Side-chain preferences of a nanobody directed at an Allobaculum DUF4298 protein

A phenylalanine on a helix of the target, the DUF4298 domain-containing protein from Allobaculum, lay where the CDR2 and CDR3 loops of the starting nanobody converged. Nearby tyrosines and a tryptophan extended this aromatic surface, which was bordered by acidic and amide side chains.

Target sequence: MNDFERMSAKREKKMQDLEDLSSQMSQLLDALKAGQDSLSELYDWYFNGNWLADRDYEENHPLPENQSSGIFSEDGLYNLFQTLDEQCEDLRTGLNLWQKLLNPNDSK

Starting nanobody sequence: QVQLVESGGGLVQAGGSLRLACIASGRTSDIKNMAWFRQAPGKEREFVAAIVLIFRREYYGESVKGRFTISRDNAKNTVYLQMNRLKPEDTAVYFCAAVIEKRPGVRLPERYDFWGQGTQVTVSS

All structures and effects on binding described here came from prediction, and none from experiment. Residues were numbered sequentially along each chain, without an antibody numbering scheme. Every mutation was made in the binder, and each mutant was built on and compared with the best design so far, termed the reference.

1. The mutation p.Pro104Met replaced a CDR3 proline that rested against target Tyr46 and Trp51. In this binder, it greatly reduced predicted binding. No reliable complex emerged, suggesting that a long, flexible side chain could not replace the compact ring, which both restrained the loop and met the aromatic pair.

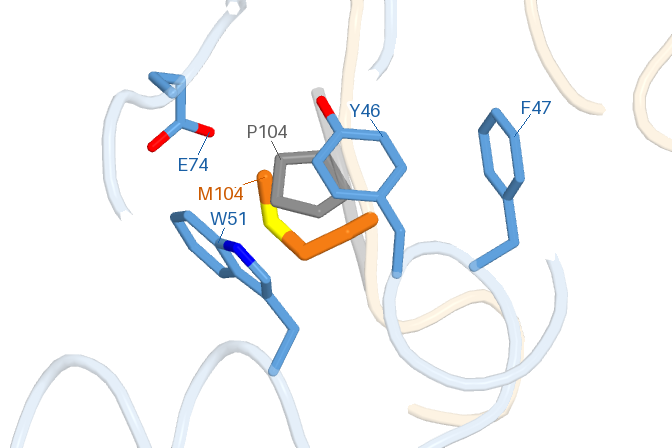
Close-up of p.Pro104Met, with the old side chain in gray, the new one in orange and target Tyr46, Phe47, Trp51 and Glu74 in blue. Throughout, dashed lines are the polar contacts of just the one model drawn; some don't hold up in repeat predictions, and the text doesn't count them.

2. The pair p.Arg103Trp and p.Pro104Thr altered the same proline and an arginine that only grazed target Tyr46, Phe47, Glu74 and Tyr78. The binder with both was a far weaker predicted hit than the reference. Its placement was uncertain, and although losing the proline was again a plausible cause, the bulky tryptophan may have contributed.

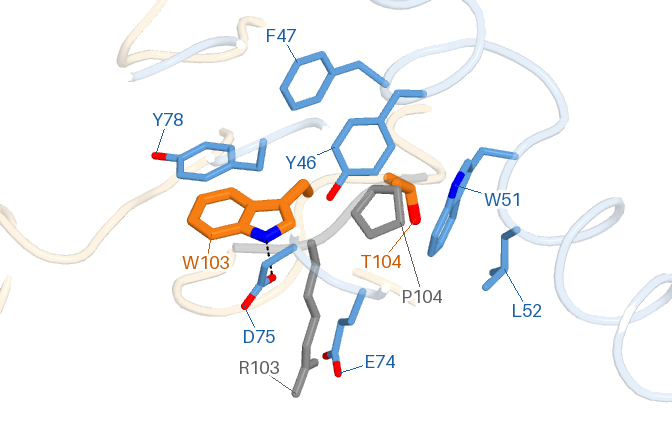
Close-up of p.Arg103Trp and p.Pro104Thr near target Tyr46, Phe47, Trp51, Glu74 and Tyr78.

3. The mutations p.Phe55Tyr and p.Gly105Pro came together. In CDR2, Phe55 had contacted target Tyr43, Phe47, Tyr78, Phe81, Gln82 and Asp85, while Gly105 in CDR3 shared a backbone hydrogen bond with target Tyr46. The resulting nanobody was modelled as a much looser binder than the reference. No dependable arrangement was found. Proline restricts the backbone and tyrosine's hydroxyl is costly to bury, so either could have been responsible.

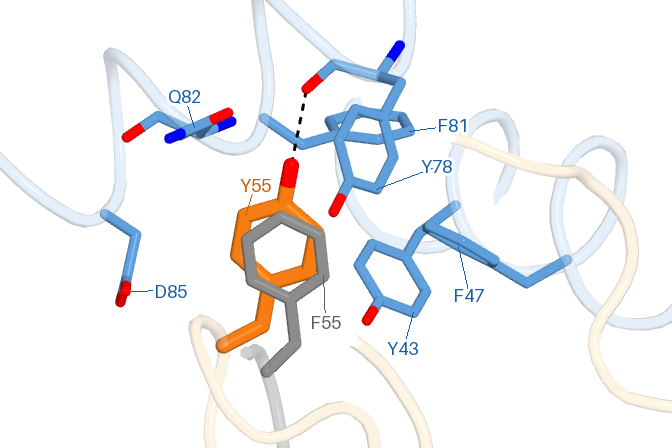
Close-up of p.Phe55Tyr among target Tyr43, Phe47, Tyr78 and Phe81.

4. In CDR2, p.Tyr59Arg removed a ring that lay against target Phe47 and Asn48. Computationally, this mutant bound unfavorably compared with the reference. Its contacts could not be assigned with confidence, but a flexible cation was probably a poor substitute for the flat aromatic surface.

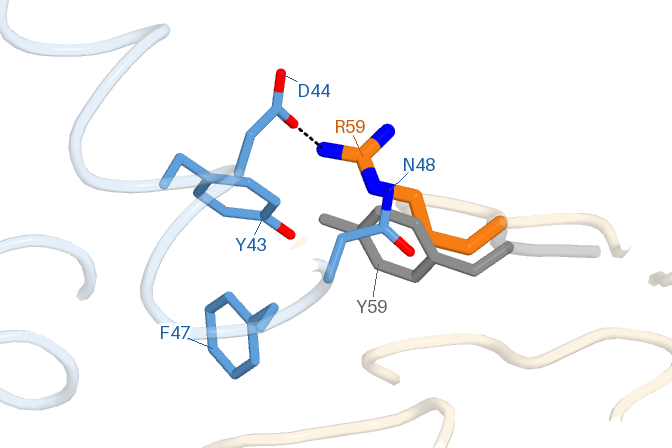
Close-up of p.Tyr59Arg with target Tyr43, Asp44, Phe47 and Asn48.

5. With p.Gly105Gln, a side chain was added where the binder's backbone bonded to target Tyr46. The prediction was that binding stayed flat. Glutamine kept that bond, added others to the target backbone at Tyr46, Phe47 and Gly49, and lay against Trp51 and Leu52. Binder Leu108 lost its own contact with target Leu52, possibly offsetting these gains.

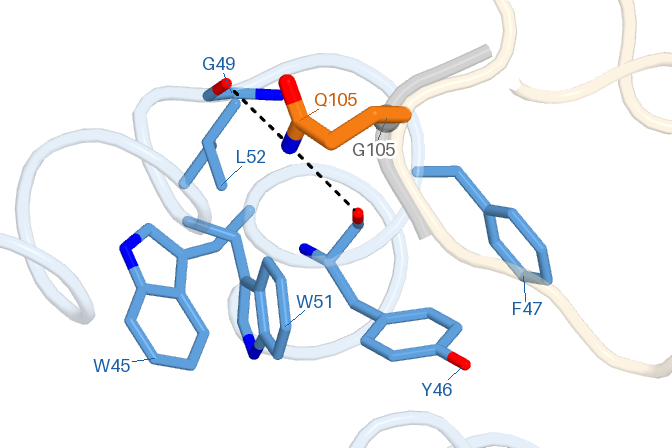
Close-up of p.Gly105Gln beside target Tyr46, Phe47, Gly49, Trp51 and Leu52.

6. The mutation p.Lys102Ile replaced a CDR3 lysine that ran along target Asp75 and Tyr78 and hydrogen-bonded to Asn79 and Gln82. In this binder, the change sharply reduced computed binding. The complex was poorly defined, presumably because isoleucine had neither the reach nor the charged tip suited to this polar patch.

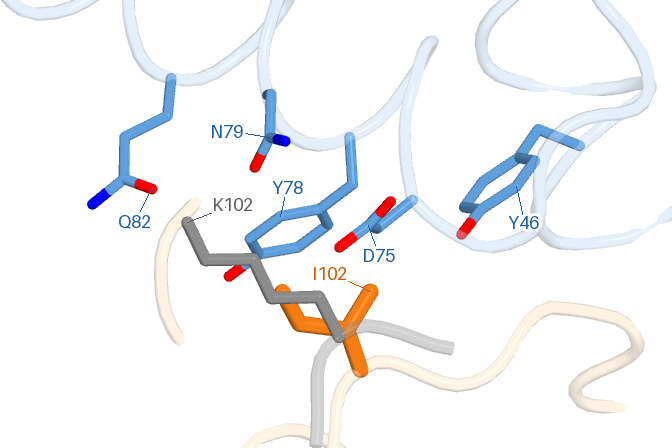
Close-up of p.Lys102Ile with target Asp75, Tyr78, Asn79 and Gln82.

7. In p.Phe55Ile, an aliphatic side chain replaced the ring lodged among target Tyr43, Phe47, Tyr78, Phe81, Gln82 and Asp85. This binder was a predicted hit comparable to the reference, which was retained. Isoleucine touched only target Tyr43, while binder Arg111 gained contact with target Leu52. The ring's extensive contacts apparently overstated its importance.

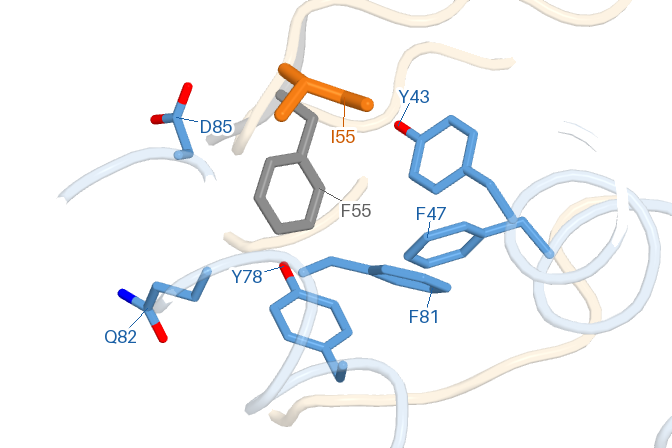
Close-up of p.Phe55Ile among target Tyr43, Phe47, Tyr78 and Phe81.

8. The mutation p.Arg57Val removed a CDR2 arginine that leaned on target Tyr43 and formed a salt bridge with Asp44. The resulting nanobody was predicted to be a tighter binder and became the reference. Valine preserved the contact with target Tyr43 without the salt bridge. A small, rigid hydrophobe may have covered that ring at less cost than immobilizing and desolvating an arginine.

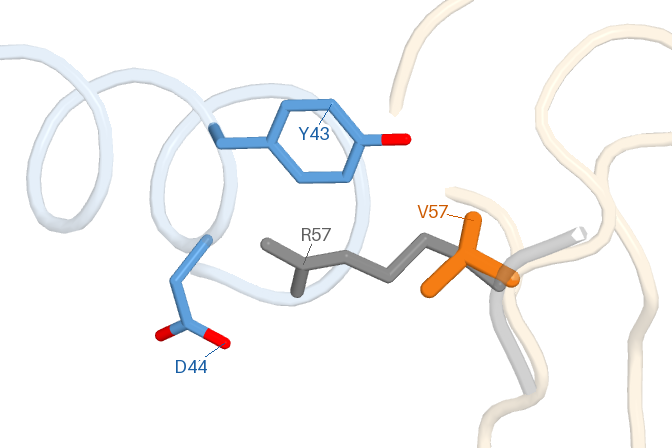
Close-up of p.Arg57Val with target Tyr43 and Asp44.

9. Next, p.Gly105Ser changed the glycine whose backbone now bonded to both Tyr46 and Phe47 of the target. Computationally, the mutant bound favorably compared with the reference, and serine was carried forward. It retained both bonds and added one to the backbone of target Leu52. That bond or a less flexible loop might have helped, although the contacts did not settle the cause.

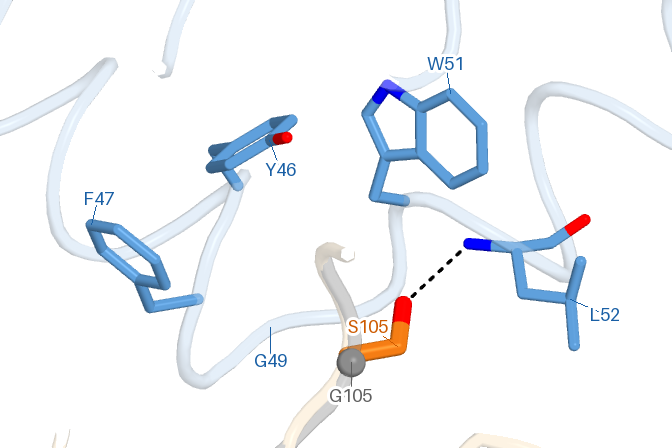
Close-up of p.Gly105Ser beside target Tyr46, Phe47 and Leu52.

10. The mutation p.Tyr59Asp put a short acid in place of the ring adjoining target Phe47 and Asn48. Predicted binding went steeply down. Aspartate reached only target Asn48, with which binder Arg107 lost both its hydrogen bond and its packing. As with arginine here, loss of the ring was the likely problem, perhaps compounded by repulsion from target Asp44.

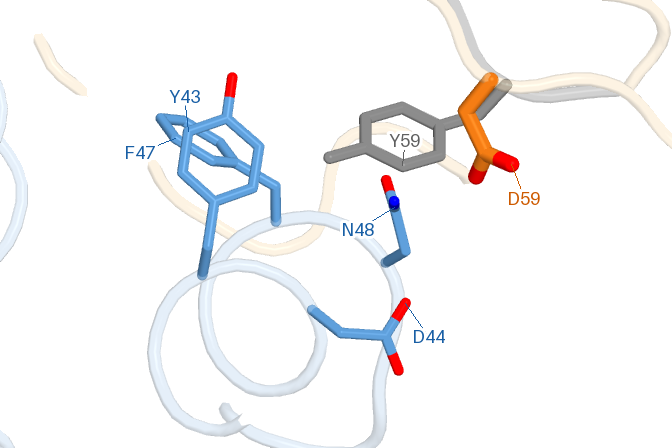
Close-up of p.Tyr59Asp with target Tyr43, Asp44, Phe47 and Asn48.

11. In CDR2, p.Ile54Val shortened a side chain touching target Tyr78 and Gln82. In this binder, it did not appreciably alter predicted binding and was not kept. Valine contacted only target Tyr78, suggesting that the extra methylene contributed little.

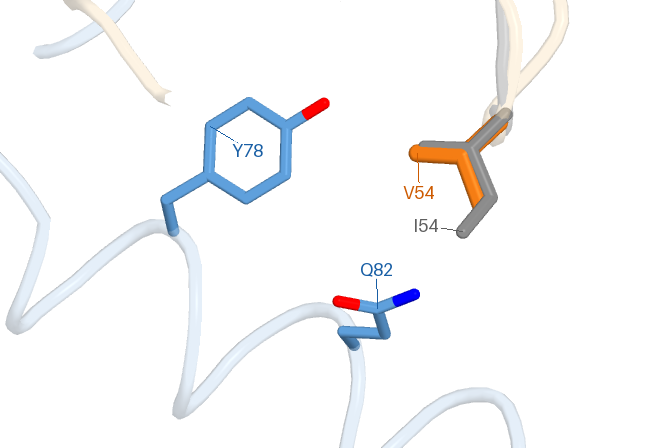
Close-up of p.Ile54Val with target Tyr78 and Gln82.

12. The mutation p.Val52Ile enlarged a CDR2 residue then seated against target Phe47 and Tyr78. The binder was a computed hit comparable to the reference, which stayed in place. Isoleucine met the same rings, so the added carbon seemed to fit without finding anything new.

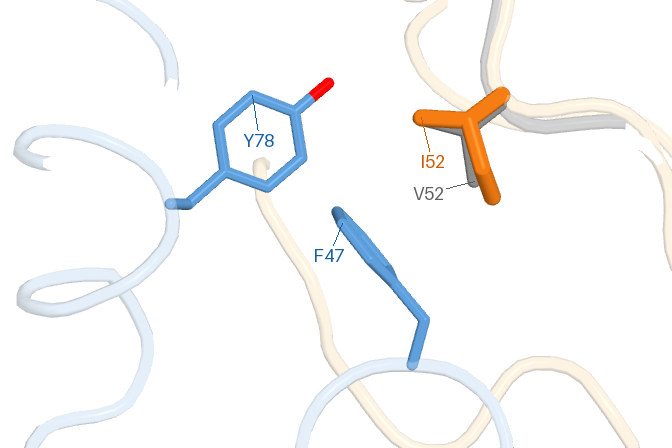
Close-up of p.Val52Ile with target Phe47 and Tyr78.

13. In CDR3, p.Arg111Gln neutralized an arginine that formed a salt bridge with target Glu74 but also lay near the like charge of target Arg55. The resulting nanobody was predicted to be a looser binder than the reference. Glutamine merely brushed target Leu52. Binder Ile54 and Pro104 lost contact with target Tyr78 and Glu74, respectively, and binder Lys102 lost its bond to target Gln82. The salt bridge may have steadied this particular arrangement.

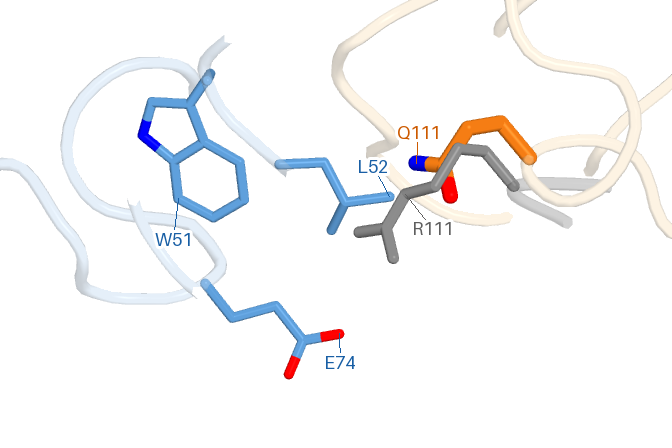
Close-up of p.Arg111Gln near target Trp51, Leu52 and Glu74.

14. The mutation p.Leu53Asp introduced a charge at a CDR2 position with no consistent target contact. Computationally, the mutant bound favorably compared with the reference and replaced it. Aspartate itself scarcely reached target Asp85, but its neighbors changed partners. Binder Val52 gained target Tyr43, and binder Ile54 gained a backbone hydrogen bond to that tyrosine and contact with target Phe81. Binder Phe55 left target Phe47, Tyr78 and Phe81. The benefit probably came indirectly, from a reseating of the loop.

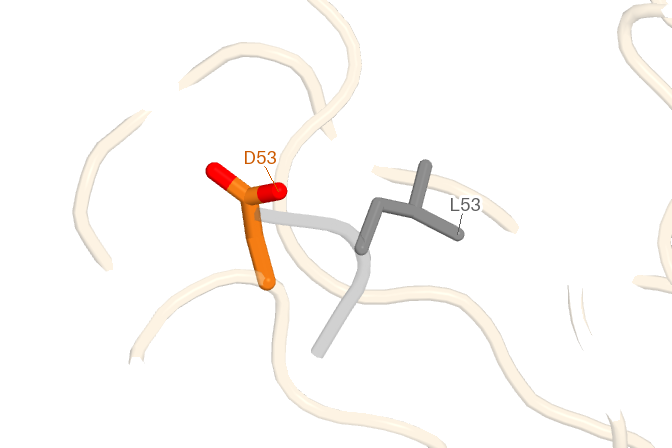
Close-up of p.Leu53Asp, with no target residue near enough to be drawn.

15. The mutations p.Ile54Val and p.Arg111Gln were then combined. Binder Ile54 had touched target Tyr78, Phe81, Gln82 and Asp85 and made its backbone bond to Tyr43, while binder Arg111 had lain against target Leu52, near Arg55 and paired with Glu74. Predicted binding went up, and both mutations entered the reference. Valine kept the bond and traded target Asp85 for Phe47, whereas glutamine only skimmed target Leu52. Binder Phe55 gained target Leu39, and binder Tyr59 bonded to target Asp44. Neither mutation had helped alone, so the gain may have depended on their pairing or on binder Asp53.

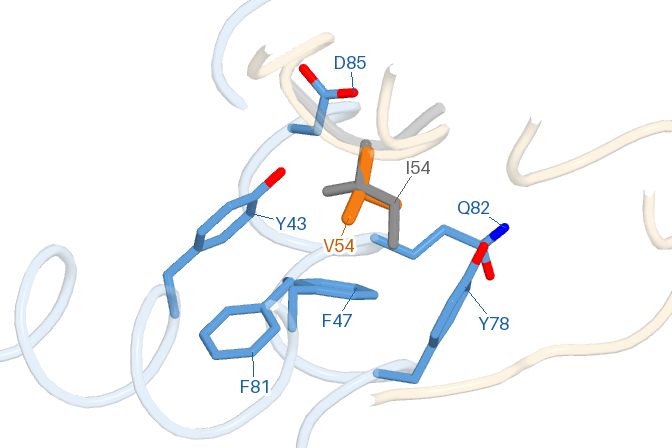
Close-up of p.Ile54Val among target Tyr43, Phe47, Tyr78, Phe81 and Gln82.

16. The pair p.Tyr59Leu and p.Ser105Glu replaced a tyrosine that touched target Tyr43 and Asn48 and bonded to Asp44, and a serine with a backbone bond to target Tyr46. This binder was a far weaker predicted hit than the reference. Leucine hardly met target Phe47 and Asn48. Glutamate kept the backbone bond, contacted target Gly49, Asn50 and Leu52, and bonded to the backbone of Trp51 and Leu52. Earlier mutants made the tyrosine's loss a plausible cause, but glutamate's effect was not isolated.

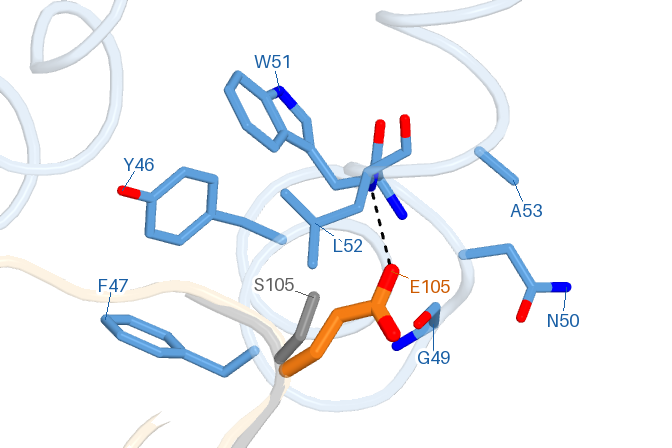
Close-up of p.Ser105Glu beside target Tyr46, Gly49, Asn50, Trp51 and Leu52.

17. With p.Val52Tyr, a ring replaced the valine lying against target Tyr43 and Phe47. The resulting nanobody was modelled as a much looser binder than the reference. It could not be positioned reliably. Since isoleucine had been tolerated, tyrosine probably exceeded the available space.

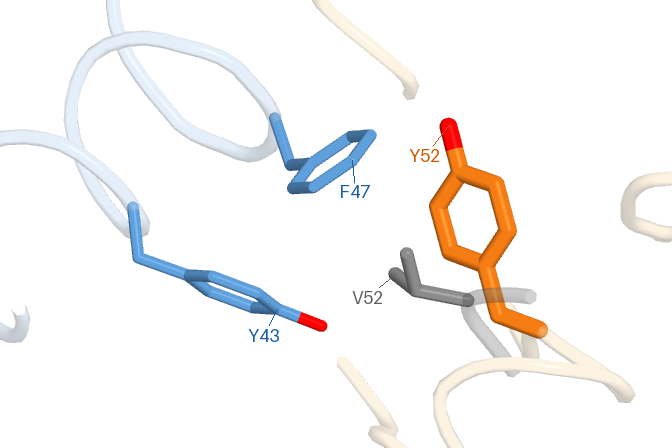
Close-up of p.Val52Tyr with target Tyr43 and Phe47.

18. The mutation p.Ser105Lys placed a long cation where the binder's backbone bonded to target Tyr46. Computationally, the mutant bound comparably to the reference and was not adopted. Lysine kept that bond and added others to target Asn50 and the backbone of Phe47 and Gly49. These may have done little more than replace bonds to water.

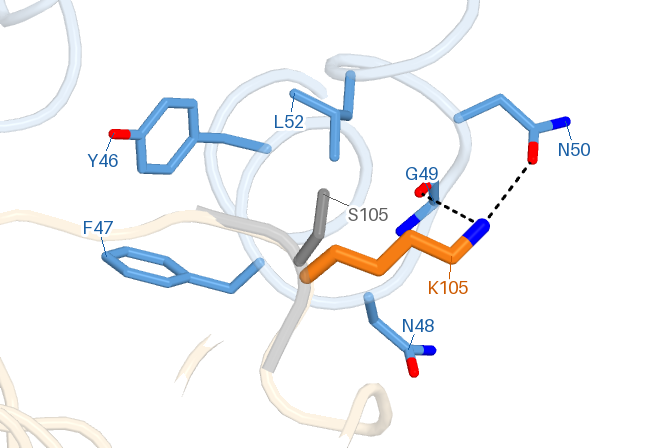
Close-up of p.Ser105Lys beside target Tyr46, Phe47, Gly49 and Asn50.

19. The mutation p.Ser105Ala removed the hydroxyl from the same serine next to target Tyr46. Predicted binding was flat, and serine remained. Alanine made backbone bonds with target Tyr46 and Phe47 and touched Leu52, while binder Phe55 lost target Leu39. The hydroxyl thus appeared dispensable in this background.

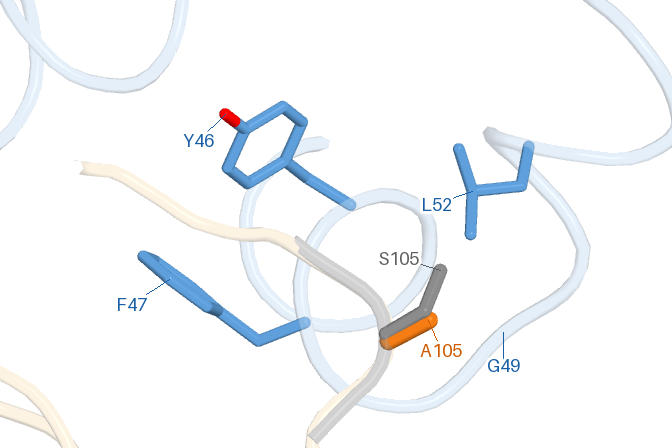
Close-up of p.Ser105Ala beside target Tyr46, Phe47, Gly49 and Leu52.

The best design overall was mutant 15, which carried p.Leu53Asp, p.Ile54Val, p.Arg57Val, p.Gly105Ser and p.Arg111Gln. It was predicted to bind far better than the starting nanobody, through a confidently modelled interface.

Final nanobody sequence: QVQLVESGGGLVQAGGSLRLACIASGRTSDIKNMAWFRQAPGKEREFVAAIVDVFRVEYYGESVKGRFTISRDNAKNTVYLQMNRLKPEDTAVYFCAAVIEKRPSVRLPEQYDFWGQGTQVTVSS

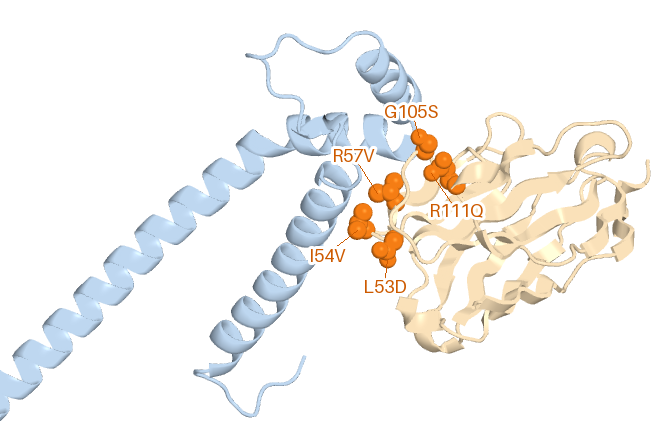
The whole final complex, with the target in pale blue, the binder in pale orange and side chains that differ from the start as orange spheres.

In CDR2, the predictions favored compact hydrophobic residues at binder positions 52, 54 and 57, which together covered target Tyr43, Phe47, Tyr78 and Phe81. They also favored tyrosine at position 59, beside target Tyr43, Asp44 and Asn48, and aspartate over leucine at position 53. In the final model, binder Asp53 hydrogen-bonded to target Tyr78, and binder Arg56 formed a salt bridge with target Asp85. Binder Phe55 lay among target Leu39, Tyr43, Phe81, Leu84, Asp85 and Cys88, although isoleucine had served about as well in the starting arrangement.

In CDR3, the predictions favored Lys102 against target Asp75, Tyr78 and Asn79, and Pro104 against target Tyr46 and Trp51. The backbone at binder positions 105 and 106 bonded to that of target Tyr46 and Phe47, and binder Arg107 bonded to target Asn48. Serine was preferred to glycine at position 105, with alanine and lysine comparable to serine, whereas glutamine at position 111 was favored only alongside other mutations. The changes to avoid, according to the predictions, were replacing binder Tyr59 or Pro104, putting a short hydrophobe in place of Lys102, and introducing a large ring at position 52.